The starting design is a 65-residue minibinder that lies with its first and third helices against the target, a Clostridium nucleotidyl transferase of the AbiEii/AbiGii toxin family. All structures and outcomes here are model predictions, not experimental results.

Target sequence: MLKALSYIGNKFNDLNIVWGVGGSVLLSYFSLLNNPNDIYIFVDVNDIKKIDEIFKDMSNEIVNKEGKLYSPKYFHKSIIEGSEVNIIAGLRINHSNGTFKYIFHSDSISELTEINKIDIPLMSLEDWYVLYQLDPNTKEKAALIEKYLLTNDIKNPNLLERSLRGDLPLELINKIERMLV

Starting binder: MSRQERKTRAARDIVYALGLRLGMSEREIDEYLARKWEEFGSSNDPLRFFRRELDRLFALLLERQ

The predicted pose of the binder on its target:
Amino acid sequence: MLKALSYIGNKFNDLNIVWGVGGSVLLSYFSLLNNPNDIYIFVDVNDIKKIDEIFKDMSNEIVNKEGKLYSPKYFHKSIIEGSEVNIIAGLRINHSNGTFKYIFHSDSISELTEINKIDIPLMSLEDWYVLYQLDPNTKEKAALIEKYLLTNDIKNPNLLERSLRGDLPLELINKIERMLV
Amino acid sequence: MSRQERKTRAARDIVYALGLRLGMSEREIDEYLARKWEEFGSSNDPLRFFRRELDRLFALLLERQ
């Protein structure tokens, strides 16, 4: 994983791409997971052309996932330095109660870590709480984040407030509002 | 407790959790942090210290994956 993150960080930082690492790597940073197994990266939609230029000559797995849950504007999946890397921009989540548009910009970056002298931006637990809550298959990961957010100060209340302006199920709205009191 | 003190404690707790995952005992983590605190050389910024050590231990964890 370290080699893959270093490769990506060098490429993306040199081009001034607005990006962040989420998923199991983010949860591992907070010690909420033991074994991160894949890399999930979000990119600002304004940088899609830069990303497409980097990856145009690489092998790519299927861009669209089966099922109706996820509708990204951009998706790239490949093996980079021995790790599975998923690069996403412009994600919509089609849950049973509507469609949530996830907005990723520079203010979505919550931590800046340094790995091999390369800045690796991390996304927020607040955003990934919402993303995991909207997928029935990731409720366990959502619960790990929920416990952390309830027992620690909310670092990014503005990101939870931005998510509340989106199309969310009522029970998730209620959970988020309790965190903000 | 102040907001700054709560943030510092949260970072310290994560550092201990990462050290344990890397196979260090609590005593080994204490000795490591004491050594690193001396190298850090600033008693005025414990939050920055723990964030730096968090980044170091996290990189080691990712290297093992």

On binder helix 3, Leu54 and Phe58 gather around the target's Tyr29, while Leu62 and Glu63 cover its N-terminus. From helix 1, Arg6 pairs with target Asp153, Ile14 rests on target Phe30, and Arg21 reaches the target loop from Ser31 to Asn34. Each candidate changes one binder residue in the baseline, the best design so far, and only improvements are carried forward.

## Arg51→Lys

Arg51, on helix 3, sits near another positive charge, the target's Lys155. With lysine here, predicted binding goes up sharply. Lys51 hydrogen-bonds to target Tyr29 and the Leu112 backbone. Since the charge is retained, the gain probably comes from placing it better. This becomes the baseline.

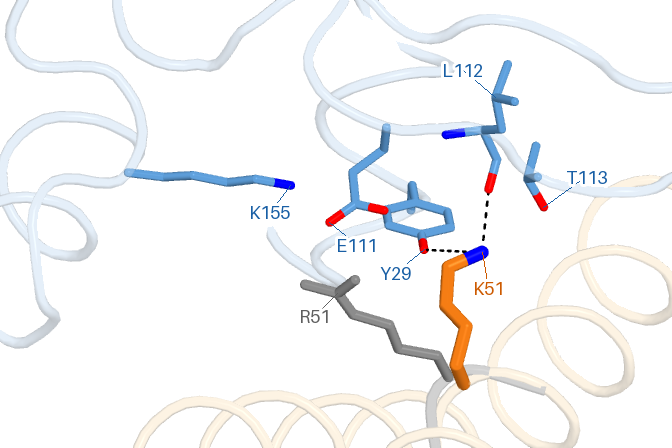
Arg51→Lys, with the old side chain gray, the new one orange, and target residues including Tyr29, Leu112 and Lys155 blue. Here and below, any dashes link polar atoms that lie close in one sampled model; only those that persist from model to model count as bonds in the text.

## Glu63→Leu

Glu63, late in helix 3, leans on target Leu2. In the leucine variant, modelled recognition of the target is poorer than in the baseline. The Leu2 contact survives, but binder Asp55 switches hydrogen-bond partners and binder Phe58 leaves target Thr113. A greasier side chain apparently buys nothing here.

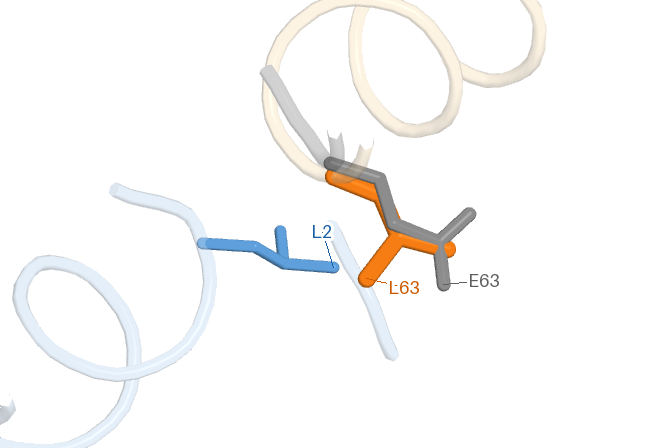
Glu63→Leu beside target Leu2.

## Leu61→Tyr

Leu61 on helix 3 only grazes target Ser28 and Asn34. With tyrosine, the binder is predicted to underperform the baseline. Tyr61 meets target Pro36 and hydrogen-bonds to the Asn35 backbone, while binder Phe58 loses target Thr113. These contacts do not clearly explain the decline.

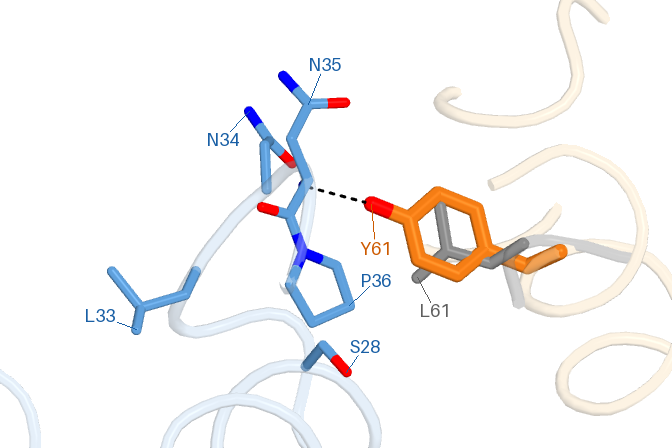
Leu61→Tyr with target Ser28, Asn34, Asn35 and Pro36.

## Leu18→Ile

Leu18 on helix 1 rests against target Ser31. The computed verdict on isoleucine is weakened binding. Ile18 gives up that packing and merely brushes target Ser28 and Tyr29, perhaps because branching near the backbone puts its bulk in a less useful place.

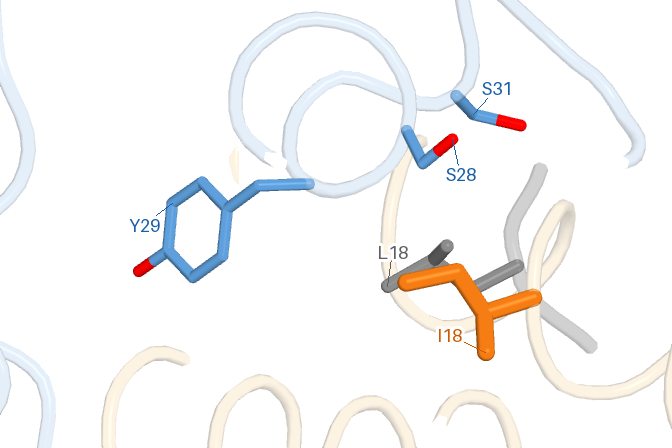
Leu18→Ile facing target Ser28, Tyr29 and Ser31.

## Leu62→Trp

Leu62 on helix 3 nestles against target Met1 and Leu2. With tryptophan, predicted binding drops steeply. The binder can no longer be placed reliably, so there are no new contacts to read. The indole is plausibly too large for this hydrophobic corner.

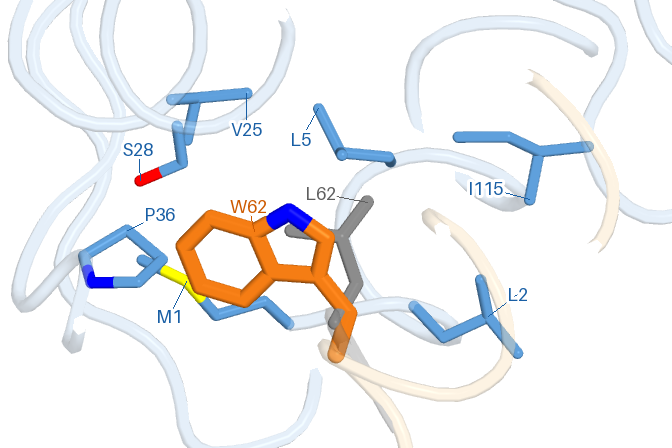
Leu62→Trp laid onto the baseline pose, near target Met1, Leu2 and Leu5.

## Lys51→Val

Lys51 links helix 3 to target Tyr29 and the Leu112 backbone through hydrogen bonds. In the valine variant, recognition is expected to be far poorer than in the baseline. No dependable pose emerges. Valine has neither the reach nor the amino group for those bonds, which likely accounts for the loss.

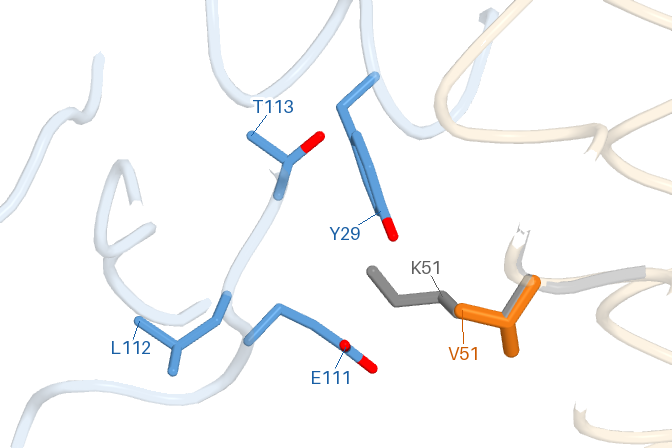
Lys51→Val laid onto the baseline pose, with target Tyr29, Glu111 and Leu112.

## Leu47→Tyr

Leu47 on helix 3 has no consistent partner on the target. With tyrosine, the binder is predicted to outperform the baseline. Tyr47 just skims target Glu111, and binder Arg21 gains a hydrogen bond to the target's Leu33 backbone. A polar tip may suit the nearby acid, though so light a contact is a thin explanation. The change is kept alongside Lys51.

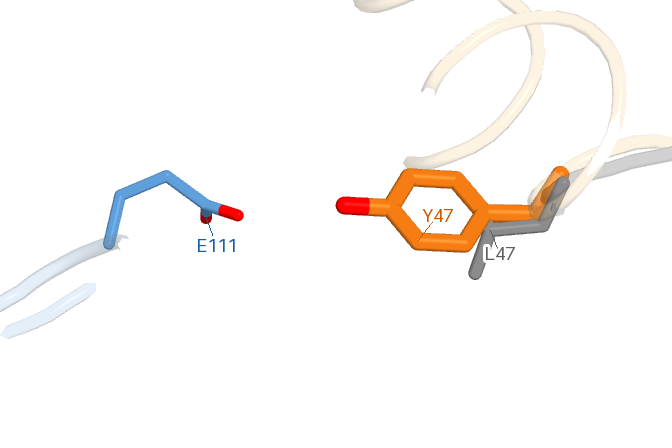
Leu47→Tyr near target Glu111.

## Leu62→Gln

In the new baseline, Leu62 still covers target Met1 and Leu2. The prediction for glutamine is greatly weakened binding. The bound arrangement becomes uncertain. As glutamine is close to leucine in size, its polarity is the likely problem against these nonpolar side chains.

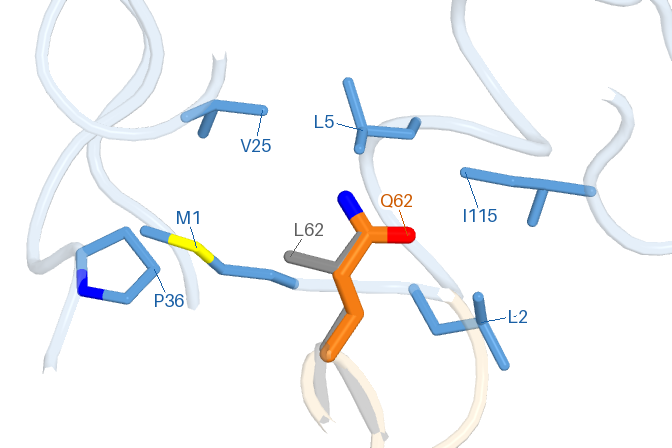
Leu62→Gln laid onto the baseline pose, near target Met1, Leu2 and Val25.

## Leu18→His

Leu18 now makes only glancing contact with target Ser28, Tyr29 and Ser31. With histidine, predicted binding goes up. His18 packs against Tyr29 and Ser31 and hydrogen-bonds to the Tyr29 backbone, while binder Arg21 gains a bond to target Ser28. The imidazole seems to supply both fit and a polar partner, which leucine and isoleucine cannot. His18 joins the baseline.

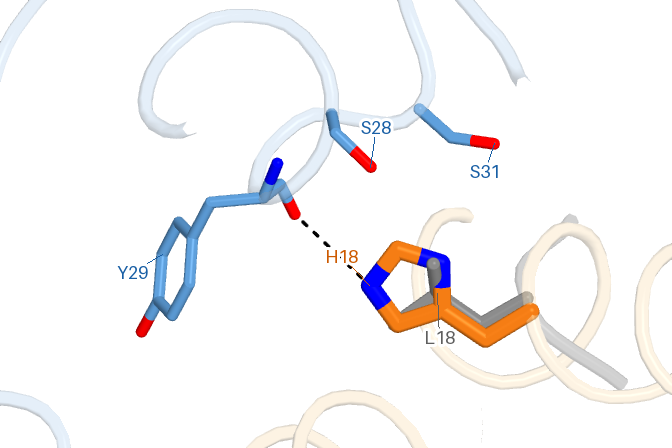
Leu18→His with target Ser28, Tyr29 and Ser31.

## Leu62→Ile

Here Leu62, lying against target Met1 and Leu2, is exchanged for its isomer. Modelled recognition is about equal to the baseline's. Ile62 holds Leu2 but lets go of Met1, suggesting that a medium aliphatic side chain matters more than its exact branching. Leucine stays.

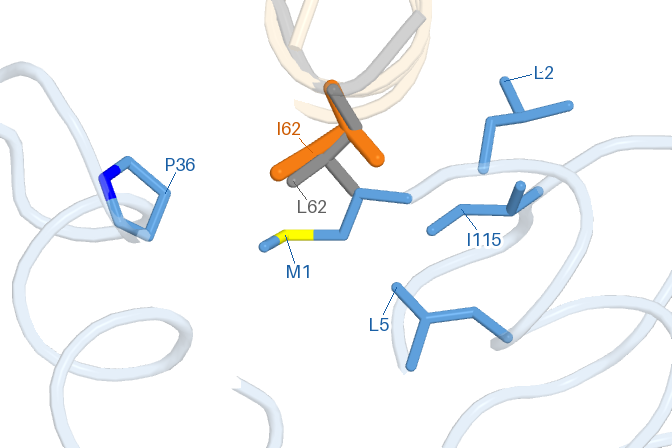
Leu62→Ile beside target Met1, Leu2 and Leu5.

## Phe58→Ile

Phe58 on helix 3 spans target Val25, Ser28 and Tyr29. With isoleucine, the binder is predicted to fall far short of the baseline. Ile58 loses Val25, the pose shifts, and binder Arg6, His18 and Arg21 each give up some contact. The ring probably helps seat the whole binder, including helix 1.

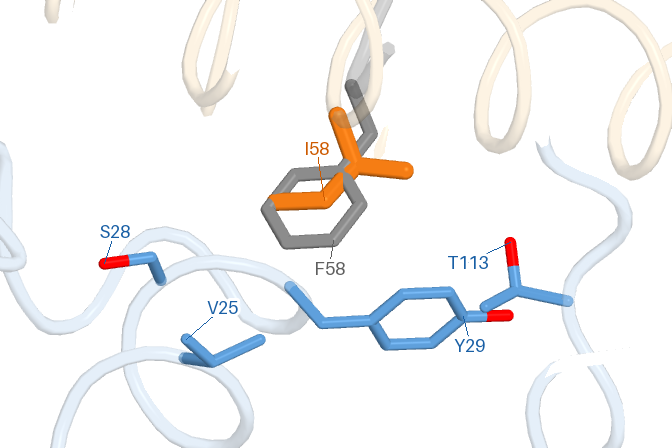
Phe58→Ile against target Val25, Ser28 and Tyr29.

## Arg6→Asn

Arg6 on helix 1 forms a salt bridge with target Asp153. For asparagine, computed binding is essentially unchanged. Asn6 still lies against Asp153 and hydrogen-bonds to it, which apparently serves as well as the charge pair. Arginine remains.

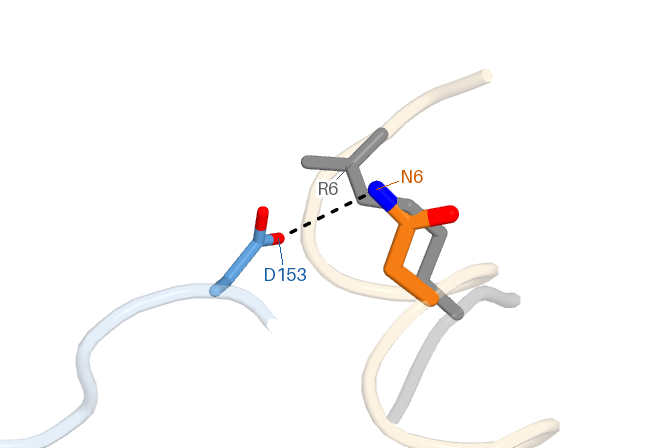
Arg6→Asn opposite target Asp153.

## Phe58→Tyr

This change adds a hydroxyl to the ring covering target Val25, Ser28 and Tyr29. Predicted binding goes down. Tyr58 hydrogen-bonds to Ser28 and the Val25 backbone but loses its packing on Val25, and binder Arg21 sheds bonds to target Ser28 and Asn34. The new polar contacts seem a poor trade for the nonpolar fit.

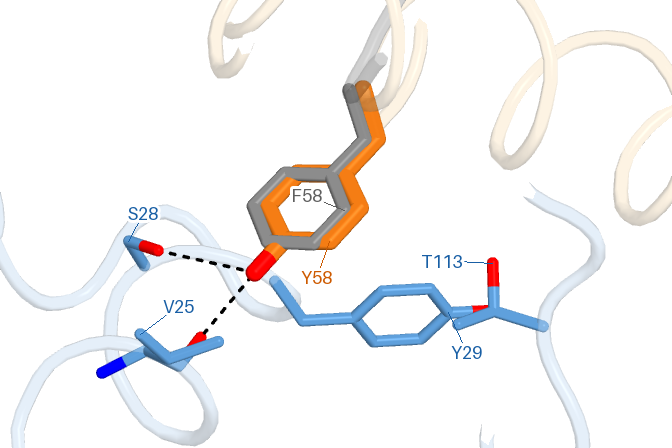
Phe58→Tyr with target Val25, Ser28 and Tyr29.

## Arg21→Lys

Arg21 on helix 1 hydrogen-bonds to target Ser28, Ser31, Leu33 and Asn34. In the lysine variant, expected recognition roughly matches the baseline's. Lys21 bonds to Ser31 and Asn34, and binder His18 adds a bond to Ser31, possibly offsetting those lost. The change is not adopted.

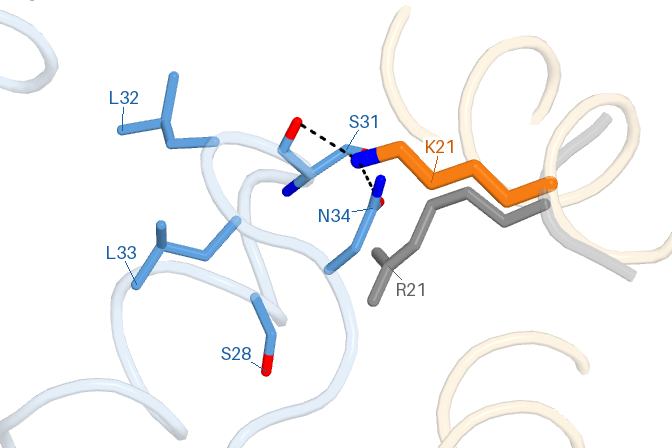
Arg21→Lys beside target Ser28, Ser31, Leu33 and Asn34.

## Arg21→Gln

Glutamine removes the charge from Arg21's network with target Ser28 and the following loop. The binder is predicted to perform like the baseline. Gln21 keeps only the packing against target Asn34, and binder Gln65 picks up target Asn35. The arginine's bonds may do little more than replace bonds to water.

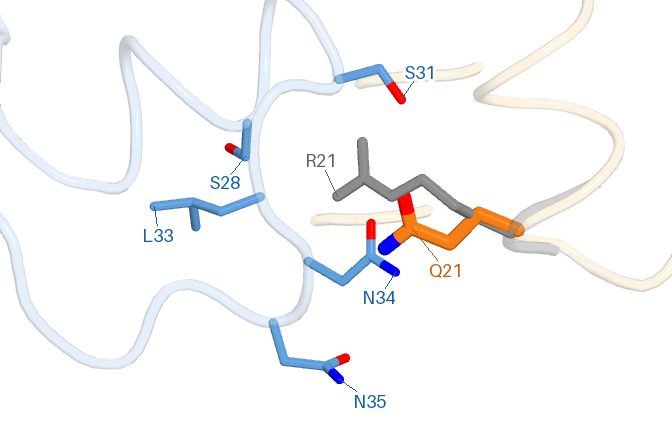
Arg21→Gln near target Ser31, Asn34 and Asn35.

## Ala17→Gly

Ala17 on helix 1 scarcely reaches target Ser31. The computed verdict on glycine is little change in binding. Gly17 is just as marginal a contact, and binder Arg21 loses a hydrogen bond to Ser31. The methyl group appears to contribute little.

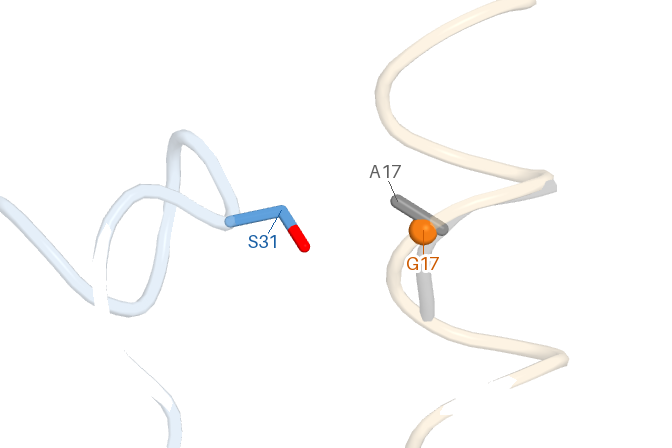
Ala17→Gly next to target Ser31.

## Gln65→Leu

Gln65, in the binder's C-terminal tail, lies on target Met1 and Pro36. With leucine, predicted binding stays put. Leu65 touches the same pair, so this terminal position may be too exposed to reward extra hydrophobicity.

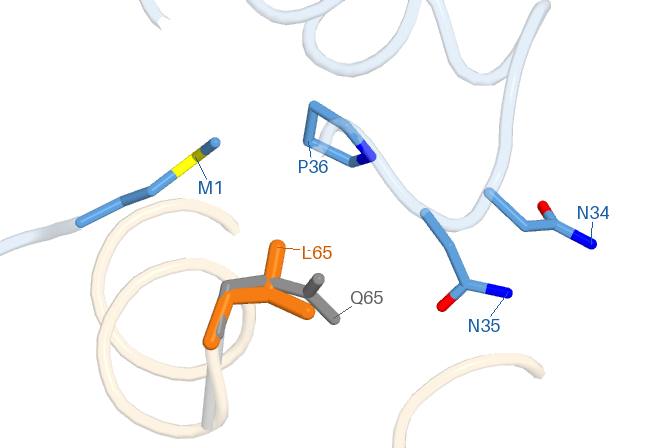
Gln65→Leu with target Met1 and Pro36.

## Arg21→His

A short ring replaces Arg21, which bonds to target Ser28, Ser31, Leu33 and Asn34. Modelled recognition is about level with the baseline's. His21 rests on Asn34 without those hydrogen bonds, again suggesting that they are dispensable. Arginine is retained.

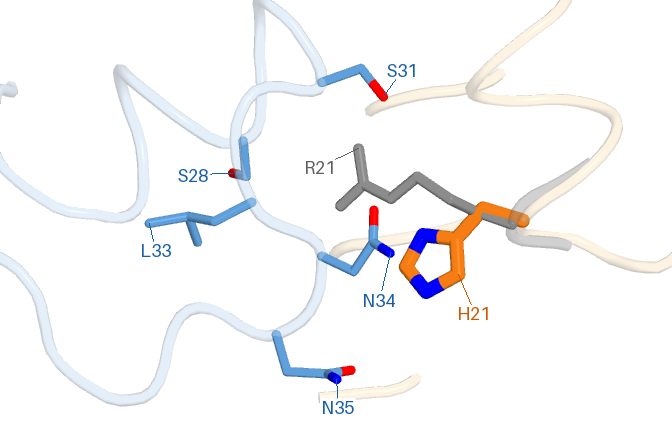
Arg21→His facing target Ser28, Ser31, Leu33 and Asn34.

## The best design and what the target favors

The best design carries Arg51→Lys, Leu47→Tyr and Leu18→His. It has a confidently modelled interface and is predicted to bind far better than the start.

Final binder: MSRQERKTRAARDIVYAHGLRLGMSEREIDEYLARKWEEFGSSNDPYRFFKRELDRLFALLLERQ

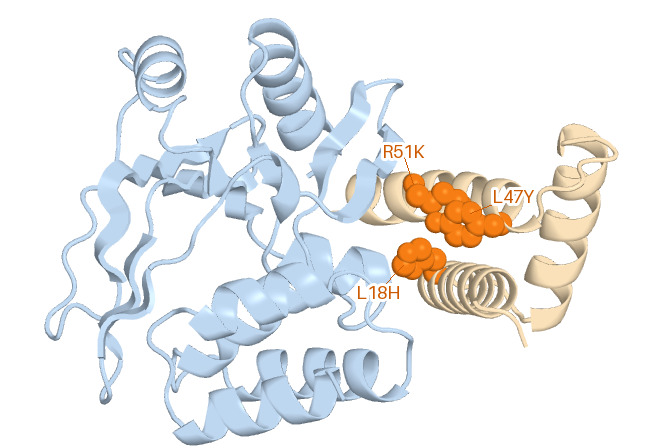
The final complex, with the target pale blue, the binder pale orange, and the changed side chains His18, Tyr47 and Lys51 as orange spheres.

The predictions put most of the weight on binder helix 3. They favor lysine at 51, which in the final model bonds to target Tyr29 and Leu112 and forms a salt bridge with target Glu111. They favor phenylalanine at 58, across target Val25, Ser28 and Tyr29, and leucine or isoleucine at 62, against the target's N-terminus. Histidine at 18 helps, probably by engaging the target backbone, and tyrosine at 47 helps for less evident reasons. Binder positions 6, 17, 21 and 65 tolerate the changes tried, however extensive Arg21's hydrogen bonds look.

The predictions argue most strongly against arginine or valine at 51, isoleucine at 58, and a bulky or polar residue at 62. They also disfavor tyrosine at 58 or 61, isoleucine at 18 and leucine at 63.